The target is a resolvase/invertase-type recombinase catalytic domain-containing protein from Rhodobacterales.

Target sequence: MSDEIRYAVIYARSATENPAGIQAQISECKDRADGSGLQVERIFQDIGSGVEGDRPGLQSMMDFLKSRQDQKMVVVTAGLSRIARCDDLSRKIRAEFANRNAVCWYVNAHIDQQNLID

Starting binder: SDELRAKALRLAEEVKEELVKAGKDLAKYKFYIEPVRDEDGTEYWILGVRHGDNAMEMTVDNEANLELFIKAVLSAQ

Backbone model:
């Protein structure tokens, strides 16, 4: 029996120019997607100082997700986890993923314990 | 909203049931829910699952992703 093909996109970010570090993030995300039976369709990346607006790769990913809203897409990333939990920017990015109906997989996440439901 | 929060809790229970059916130890999973708002003020509710260093999230507003979400959660080691 054939299974429906399920798709992923990868986002990687480095604060500085670090090609080896970016490739390590991409390789880890690819391994996770492959292990879940996801076909990686696109890879997006940023190199930046962490200043808002210096993330053209993230914007390109959001545009791609919007163009594919009728597909079920998984975003696999390590880069959002370190800026994400209580930051206004983190909440904004997660709302954008929600608007695009993406399932998100954060590798190396740090989750705010006060939001636990158990 | 109270309706979306209740839906998030219900979906969390469905994910827990699937983890148990797959032989997973629920004690190793942490569930969370969180409202977020976009710039237009639209409220979304997020159901998240943490396992080890991984966190997986879906919006509860669209249940169509539940099967995909569960597969991602099961794959995270």
């Amino acid at each position: 029996m054939s299974d429906e093909i399920r798709y992923a996109v990868i986002y990687a970010r480095s604060a500085t120019e670090n090609p080896a570090g970016i490739q390590a993030q991409i390789s880890e995300c690819k391994d996770r997607a492959d292990g879940s039976g996801l076909q990686v369709e696109r890879i997006f990346q940023d190199i930046g100082s962490g200043v808002e607006g210096d993330r053209p790769g993230l914007q390109s990913m959001m545009d791609f997700l919007k163009s594919r809203q009728d597909q079920k897409m998984v975003v696999v990333t390590a880069g959002l986890s370190r800026i994400a939990r209580c930051d206004d920017l983190s909440r904004k990015i997660r709302a954008e993923f929600a608007n695009r109906n993406a399932v998100c997989w954060y590798v190396n996440a740090h989750i705010d314990q006060q939001n636990l439901i158990d | 909203s109270d309706e979306l929060r209740a839906k998030a809790l219900r979906l969390a229970e469905e994910v827990k049931e699937e983890l148990v059916k797959a032989g997973k130890d629920l004690a190793k999973y942490k569930f969370y829910i969180e409202p977020v708002r976009d710039e237009d003020g639209t409220e979304y509710w997020i159901l998240g699952v943490r396992h080890g260093d991984n966190a997986m999230e879906m919006t509860v507003d669209n249940e169509a992703n539940l099967e995909l979400f569960i597969k991602a959660v099961l794959s995270a080691q």

Every structure here, and every gain, loss or tie, is computed rather than measured.

The first step is E57->L. On the binder's third strand, E57 forms a salt bridge with target R94, rests against Y106 and pairs backbones with C104. The variant is predicted to lose a great deal of affinity, so the starting design remains the incumbent. No reliable binding position emerges for it. A likely cause is that leucine cannot offer the arginine a negative charge.

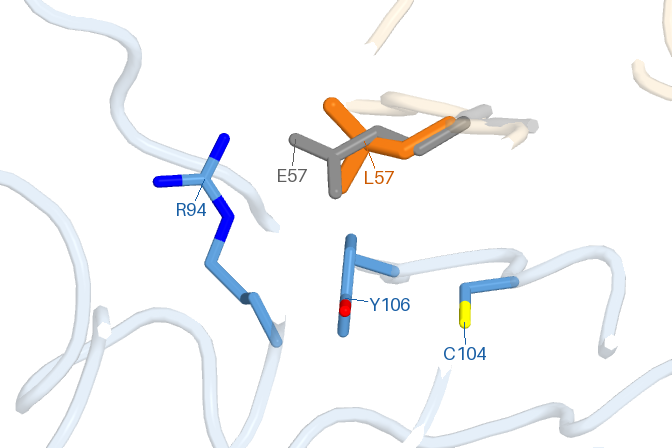
E57->L, laid onto the earlier design's pose near target R94, C104 and Y106, with the old side chain gray, the new one orange and target residues blue. Throughout, dashed lines are the polar contacts of just the one model drawn; the discussion ignores those that don't recur across predictions.

Next comes Y32->V, on the first strand, where the tyrosine lies against target I111, N115 and L116. The modelled grip loosens sharply. Valine finds no lasting contact, binder F31 and I33 stop packing against target I117, and I33 loses its backbone bond to N115. The change may unsettle this stretch of strand.

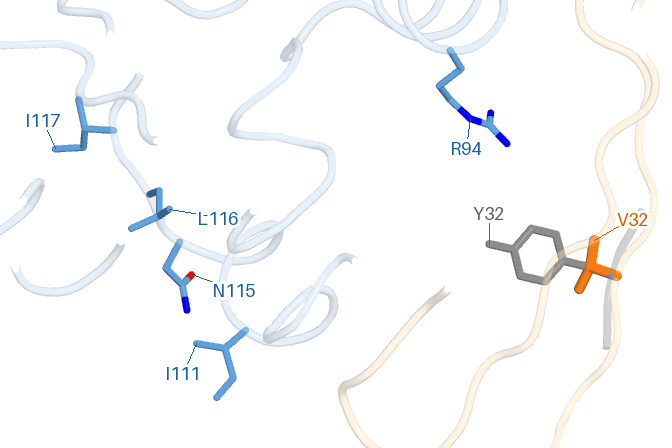
Y32->V with target R94, I111, N115, L116 and I117.

V36->L alters a residue farther along that strand, which touches target A95. Carrying it, the binder forms a stronger predicted interaction and becomes the incumbent. Leucine keeps A95 and also reaches target R91 and R94, probably because its extra length lets it lie against the hydrocarbon stems of the arginines.

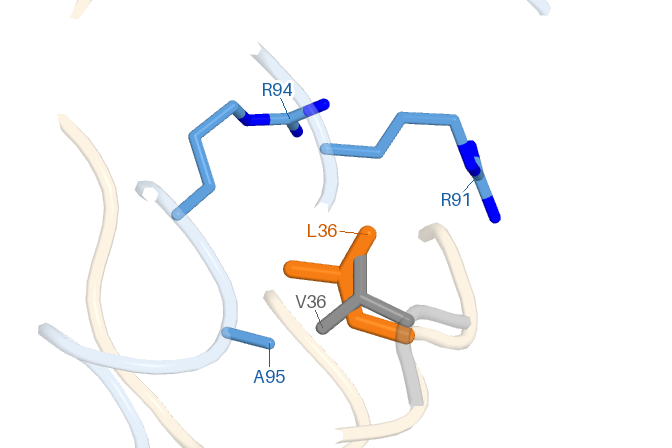
V36->L with target R91, R94 and A95.

Next door, P35->E replaces a proline that only grazes target R91. Under this change, computed affinity holds steady, and the incumbent stays. A backbone hydrogen bond to R91 appears, but no salt bridge, so the new charge seems to go unused.

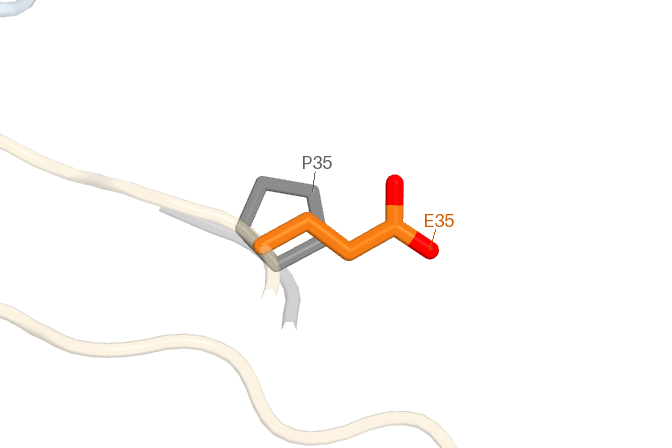
P35->E, with no target residue near enough to draw.

L36->M revisits the leucine lying against target R91, R94 and A95. This variant is expected to lose affinity. Methionine touches the same residues, while elsewhere binder N62 and N65 lose contacts with target N101 and binder F69 meets V103. The local contacts do not explain the drop, though a more flexible side chain may cost more to hold still.

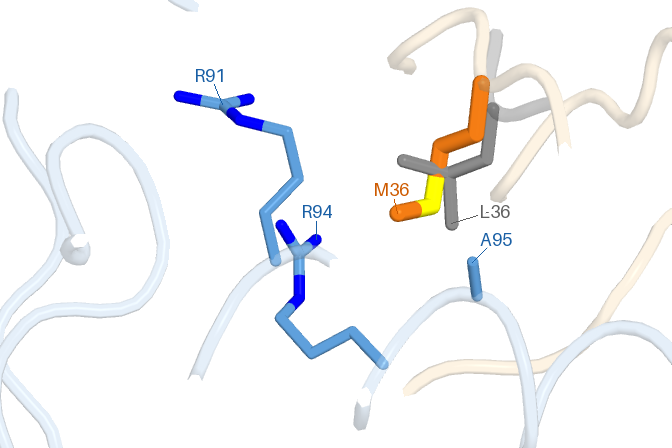
L36->M with target R91, R94 and A95.

K16->F + K71->N replaces two helical lysines: K16 makes a salt bridge with target D118, and K71 sits near the like charge of target R6. The predicted grip neither tightens nor loosens, and neither change is kept. F16 has no stable partner, whereas N71 hydrogen-bonds to R6 and the backbone of target S36, and binder E67 gains a salt bridge to R6. Relief at one site may offset the loss at the other.

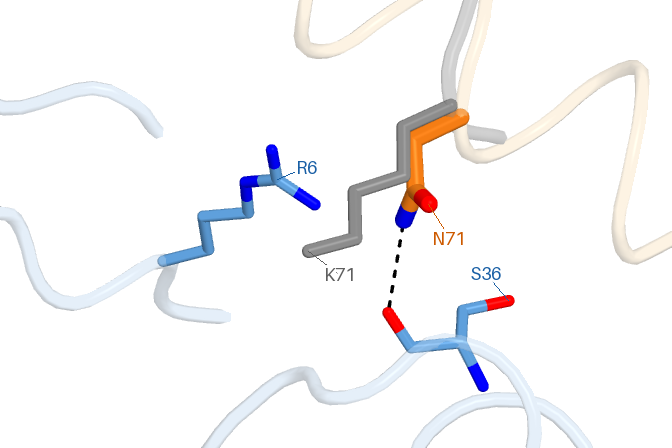
K71->N with target R6 and S36.

In I33->W + L36->E, the outgoing isoleucine touches target I117, and the leucine touches R91, R94 and A95. With this pair, the modelled interaction is far weaker than the incumbent's. W33 keeps I117 and bonds through its backbone to target N115, but E36 retains only R91. Binder L9 also leaves I117, and Y44 leaves target N99. Either the bulky ring or the lost leucine packing could be responsible.

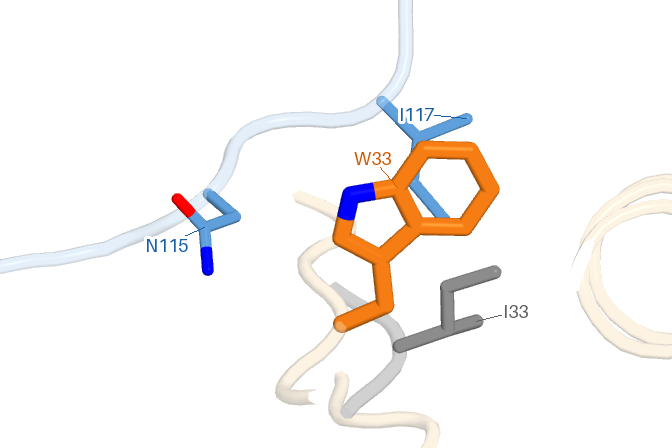
I33->W with target N115 and I117.

The next step is Y32->D + N65->L. In the incumbent, Y32 leans on target N115 and L116, while N65, in the second helix, hydrogen-bonds to target N101 and touches V103. Predicted affinity stays level, so the pair is set aside. D32 makes no lasting contact, but L65 nestles among target K72, N101, A102 and V103. That packing may compensate, or position 32 may simply tolerate aspartate better than valine.

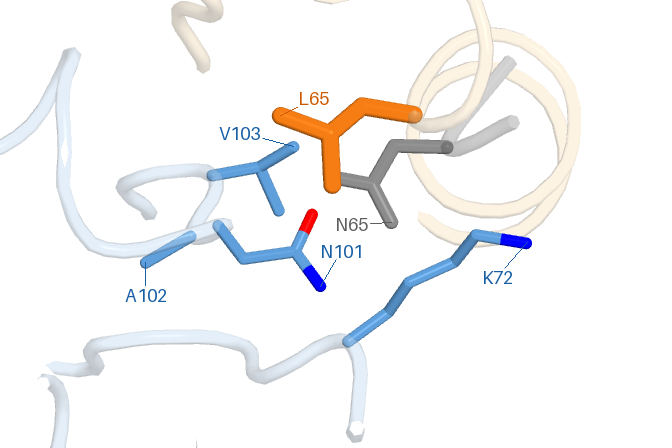
N65->L with target K72, N101, A102 and V103.

Y32->R changes the same tyrosine, still against target N115 and L116, on its own. The variant is predicted to keep the incumbent's affinity and does not replace it. Arginine preserves that packing despite approaching the positive charge of target R94. Its long stem plausibly stands in for the ring as valine could not.

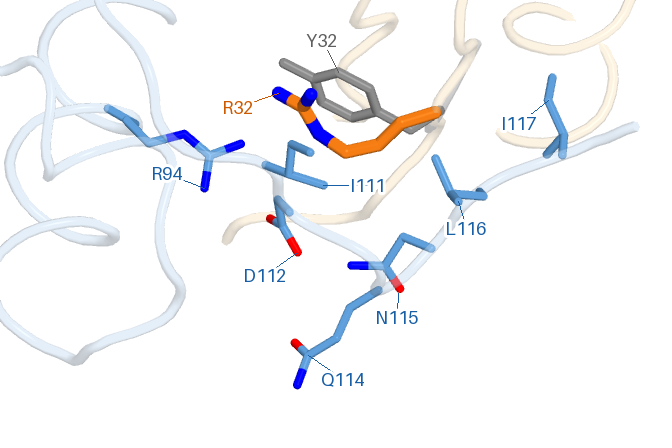
Y32->R with target R94, I111, D112, Q114, N115, L116 and I117.

On the third strand, A55->M enlarges a residue that touches target Y106 and pairs with its backbone. The computed grip is about as tight as before, so alanine stays. Methionine keeps the pairing and extends to target L80 and A109. The backbone bond, which either residue supplies, may be what counts here.

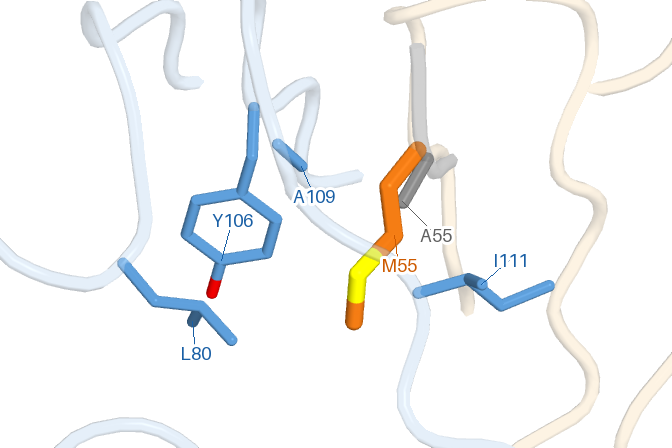
A55->M with target L80, Y106, A109 and I111.

K71->H + A72->V changes neighbours in the second helix, where K71 is near target R6 and A72 just brushes target W105. Carrying both, the binder forms a stronger predicted interaction, and they join L36 in the incumbent. H71 rests on R6 and hydrogen-bonds to the backbone of target S36, while V72 packs against target V74 and W105. Less repulsion and fuller hydrophobic packing could each help, but this step cannot separate them.

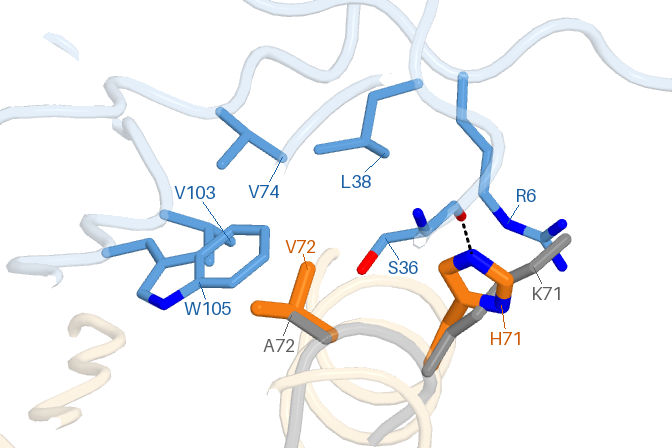
K71->H + A72->V with target R6, S36, L38, V74, V103 and W105.

F31->S + L68->A shrinks two side chains. First-strand F31 touches target I117 and pairs with its backbone, and second-helix L68 sits among target R6, K72, V74 and V103. Under these changes, modelled affinity holds steady, and the incumbent stands. S31 keeps the I117 contacts and adds hydrogen bonds to target D118. A68 hardly reaches the target, though binder F69 now meets V103. The gains may balance the lost packing.

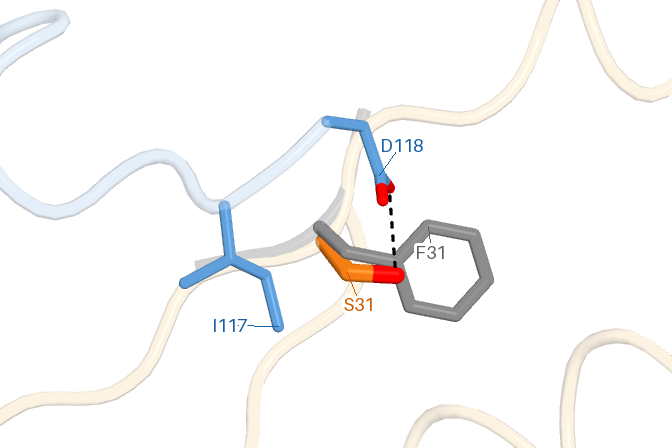
F31->S with target I117 and D118.

F31->W + A76->V enlarges that same phenylalanine beside target I117, along with an alanine near the binder's end that touches target W105. The variant is expected to match the incumbent's affinity and is not carried forward. Both new residues keep the old partners, suggesting that the added bulk finds little more to hold.

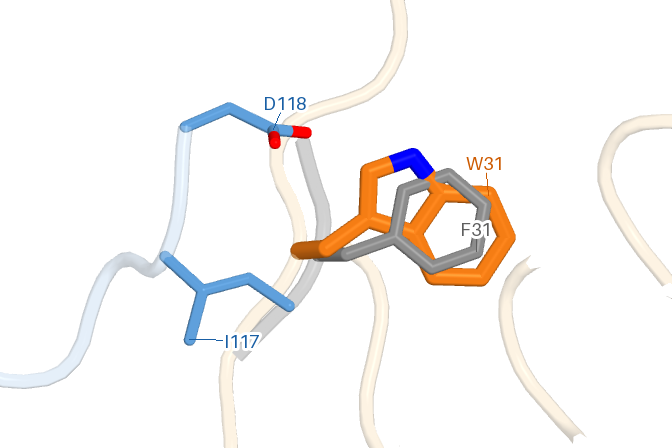
F31->W with target I117 and D118.

In L9->V + Y44->H, the first-helix leucine touches target I117, and the second-strand tyrosine lies on target A98 and N99, hydrogen-bonding to the latter. The predicted grip is neither tighter nor looser, leaving the incumbent in place. V9 falls out of contact, and H44 keeps the packing without the hydrogen bond. The lost contacts seem to matter little, though binder F69 may compensate by meeting target V103.

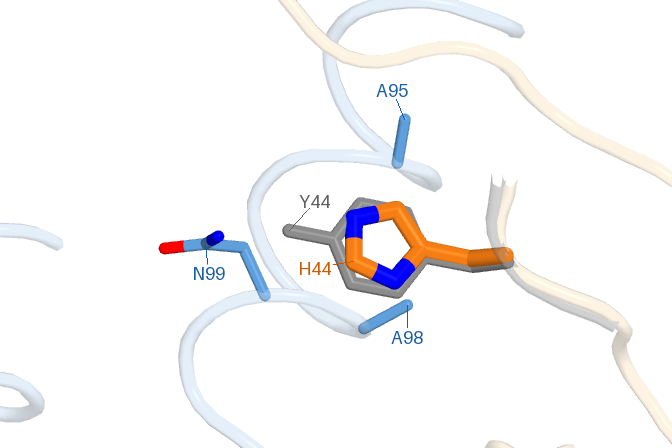
Y44->H with target A95, A98 and N99.

E57->L + L68->E swaps a charged residue and a hydrophobic one. E57 has its salt bridge to target R94, and L68 contacts target R6, K72, V74 and V103. With the swap, the computed interaction is much weaker than the incumbent's. L57 touches R94 and still pairs with target C104, but the salt bridge is gone. E68 forms one with R6, as binder E67 does with K72. Since E57->L was also very costly alone, it is the likelier culprit, and new charge pairs elsewhere apparently cannot make up for it.

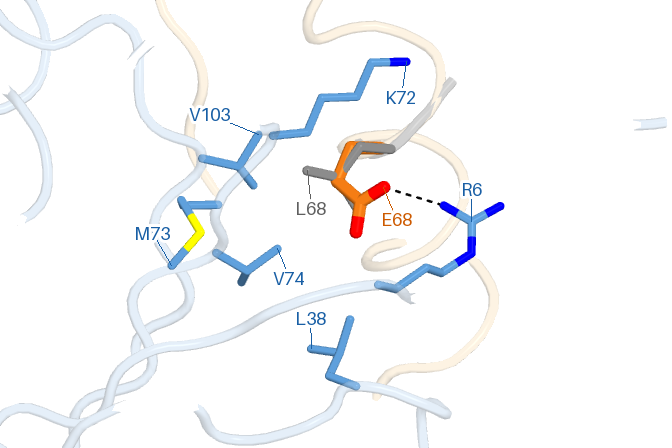
L68->E with target R6, L38, K72, M73, V74 and V103.

In the first helix, A12->G trims an alanine that only skims target I117. Predicted affinity is essentially unmoved, and alanine is retained. Glycine makes no stable contact, and binder E34 lets go of target N115. The methyl group probably contributes little to the interface.

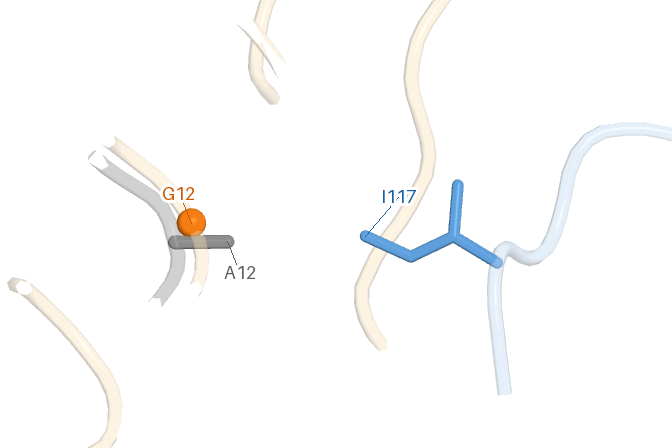
A12->G with target I117.

A64->Q lengthens a second-helix residue whose backbone hydrogen-bonds to target K72. The variant is predicted to keep the same affinity, so the incumbent stays. Glutamine preserves the bond and adds no contact, as might be expected where the backbone does the work.

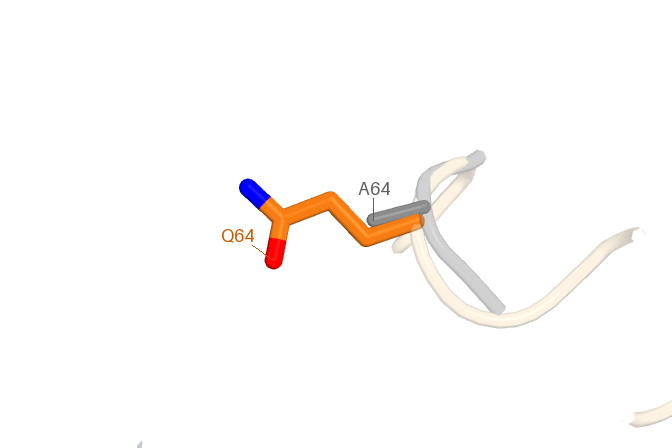
A64->Q, with no target residue near enough to draw.

The best design overall carries V36->L + K71->H + A72->V. It is predicted to bind better than the starting design, with a confidently modelled interface.

Final binder: SDELRAKALRLAEEVKEELVKAGKDLAKYKFYIEPLRDEDGTEYWILGVRHGDNAMEMTVDNEANLELFIHVVLSAQ

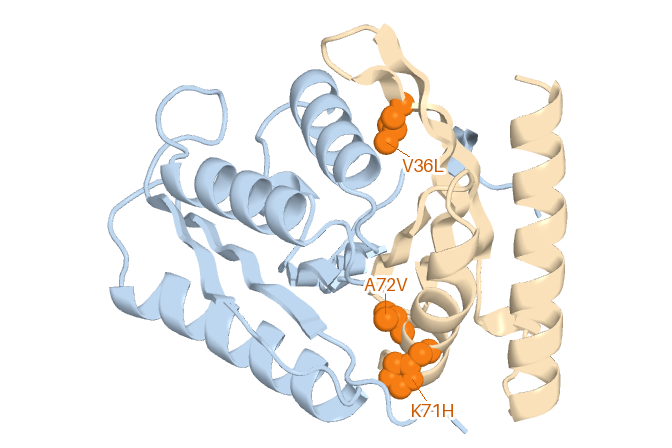
The whole final complex, with the target pale blue, the binder pale orange and the side chains that differ from the start as orange spheres.

So what does this target want? The predictions most clearly favor a glutamate at binder position 57, facing target R94, and a leucine at 36, spanning target R91, R94 and A95. On the second helix, they favor histidine at 71 beside target R6 together with a compact hydrophobic valine at 72 against target V74 and W105. Beneath these side chains runs backbone pairing, from binder 55 and 57 to target Y106 and C104, and from binder 31 and 33 to target I117 and N115.

Position 32 does well with a long side chain, tyrosine or arginine, against target N115 and L116, although aspartate is tolerated alongside N65->L. Positions 12, 55 and 64 accept the substitutions tried, and 31 takes small or large residues in paired changes, so extra contacts do not automatically raise predicted affinity.

The predictions argue against leucine at 57, valine at 32, valine or methionine in place of leucine at 36, and the combination I33->W + L36->E. Around the target's R91 and R94, they favor both an opposite charge and hydrophobic packing, each in its own place.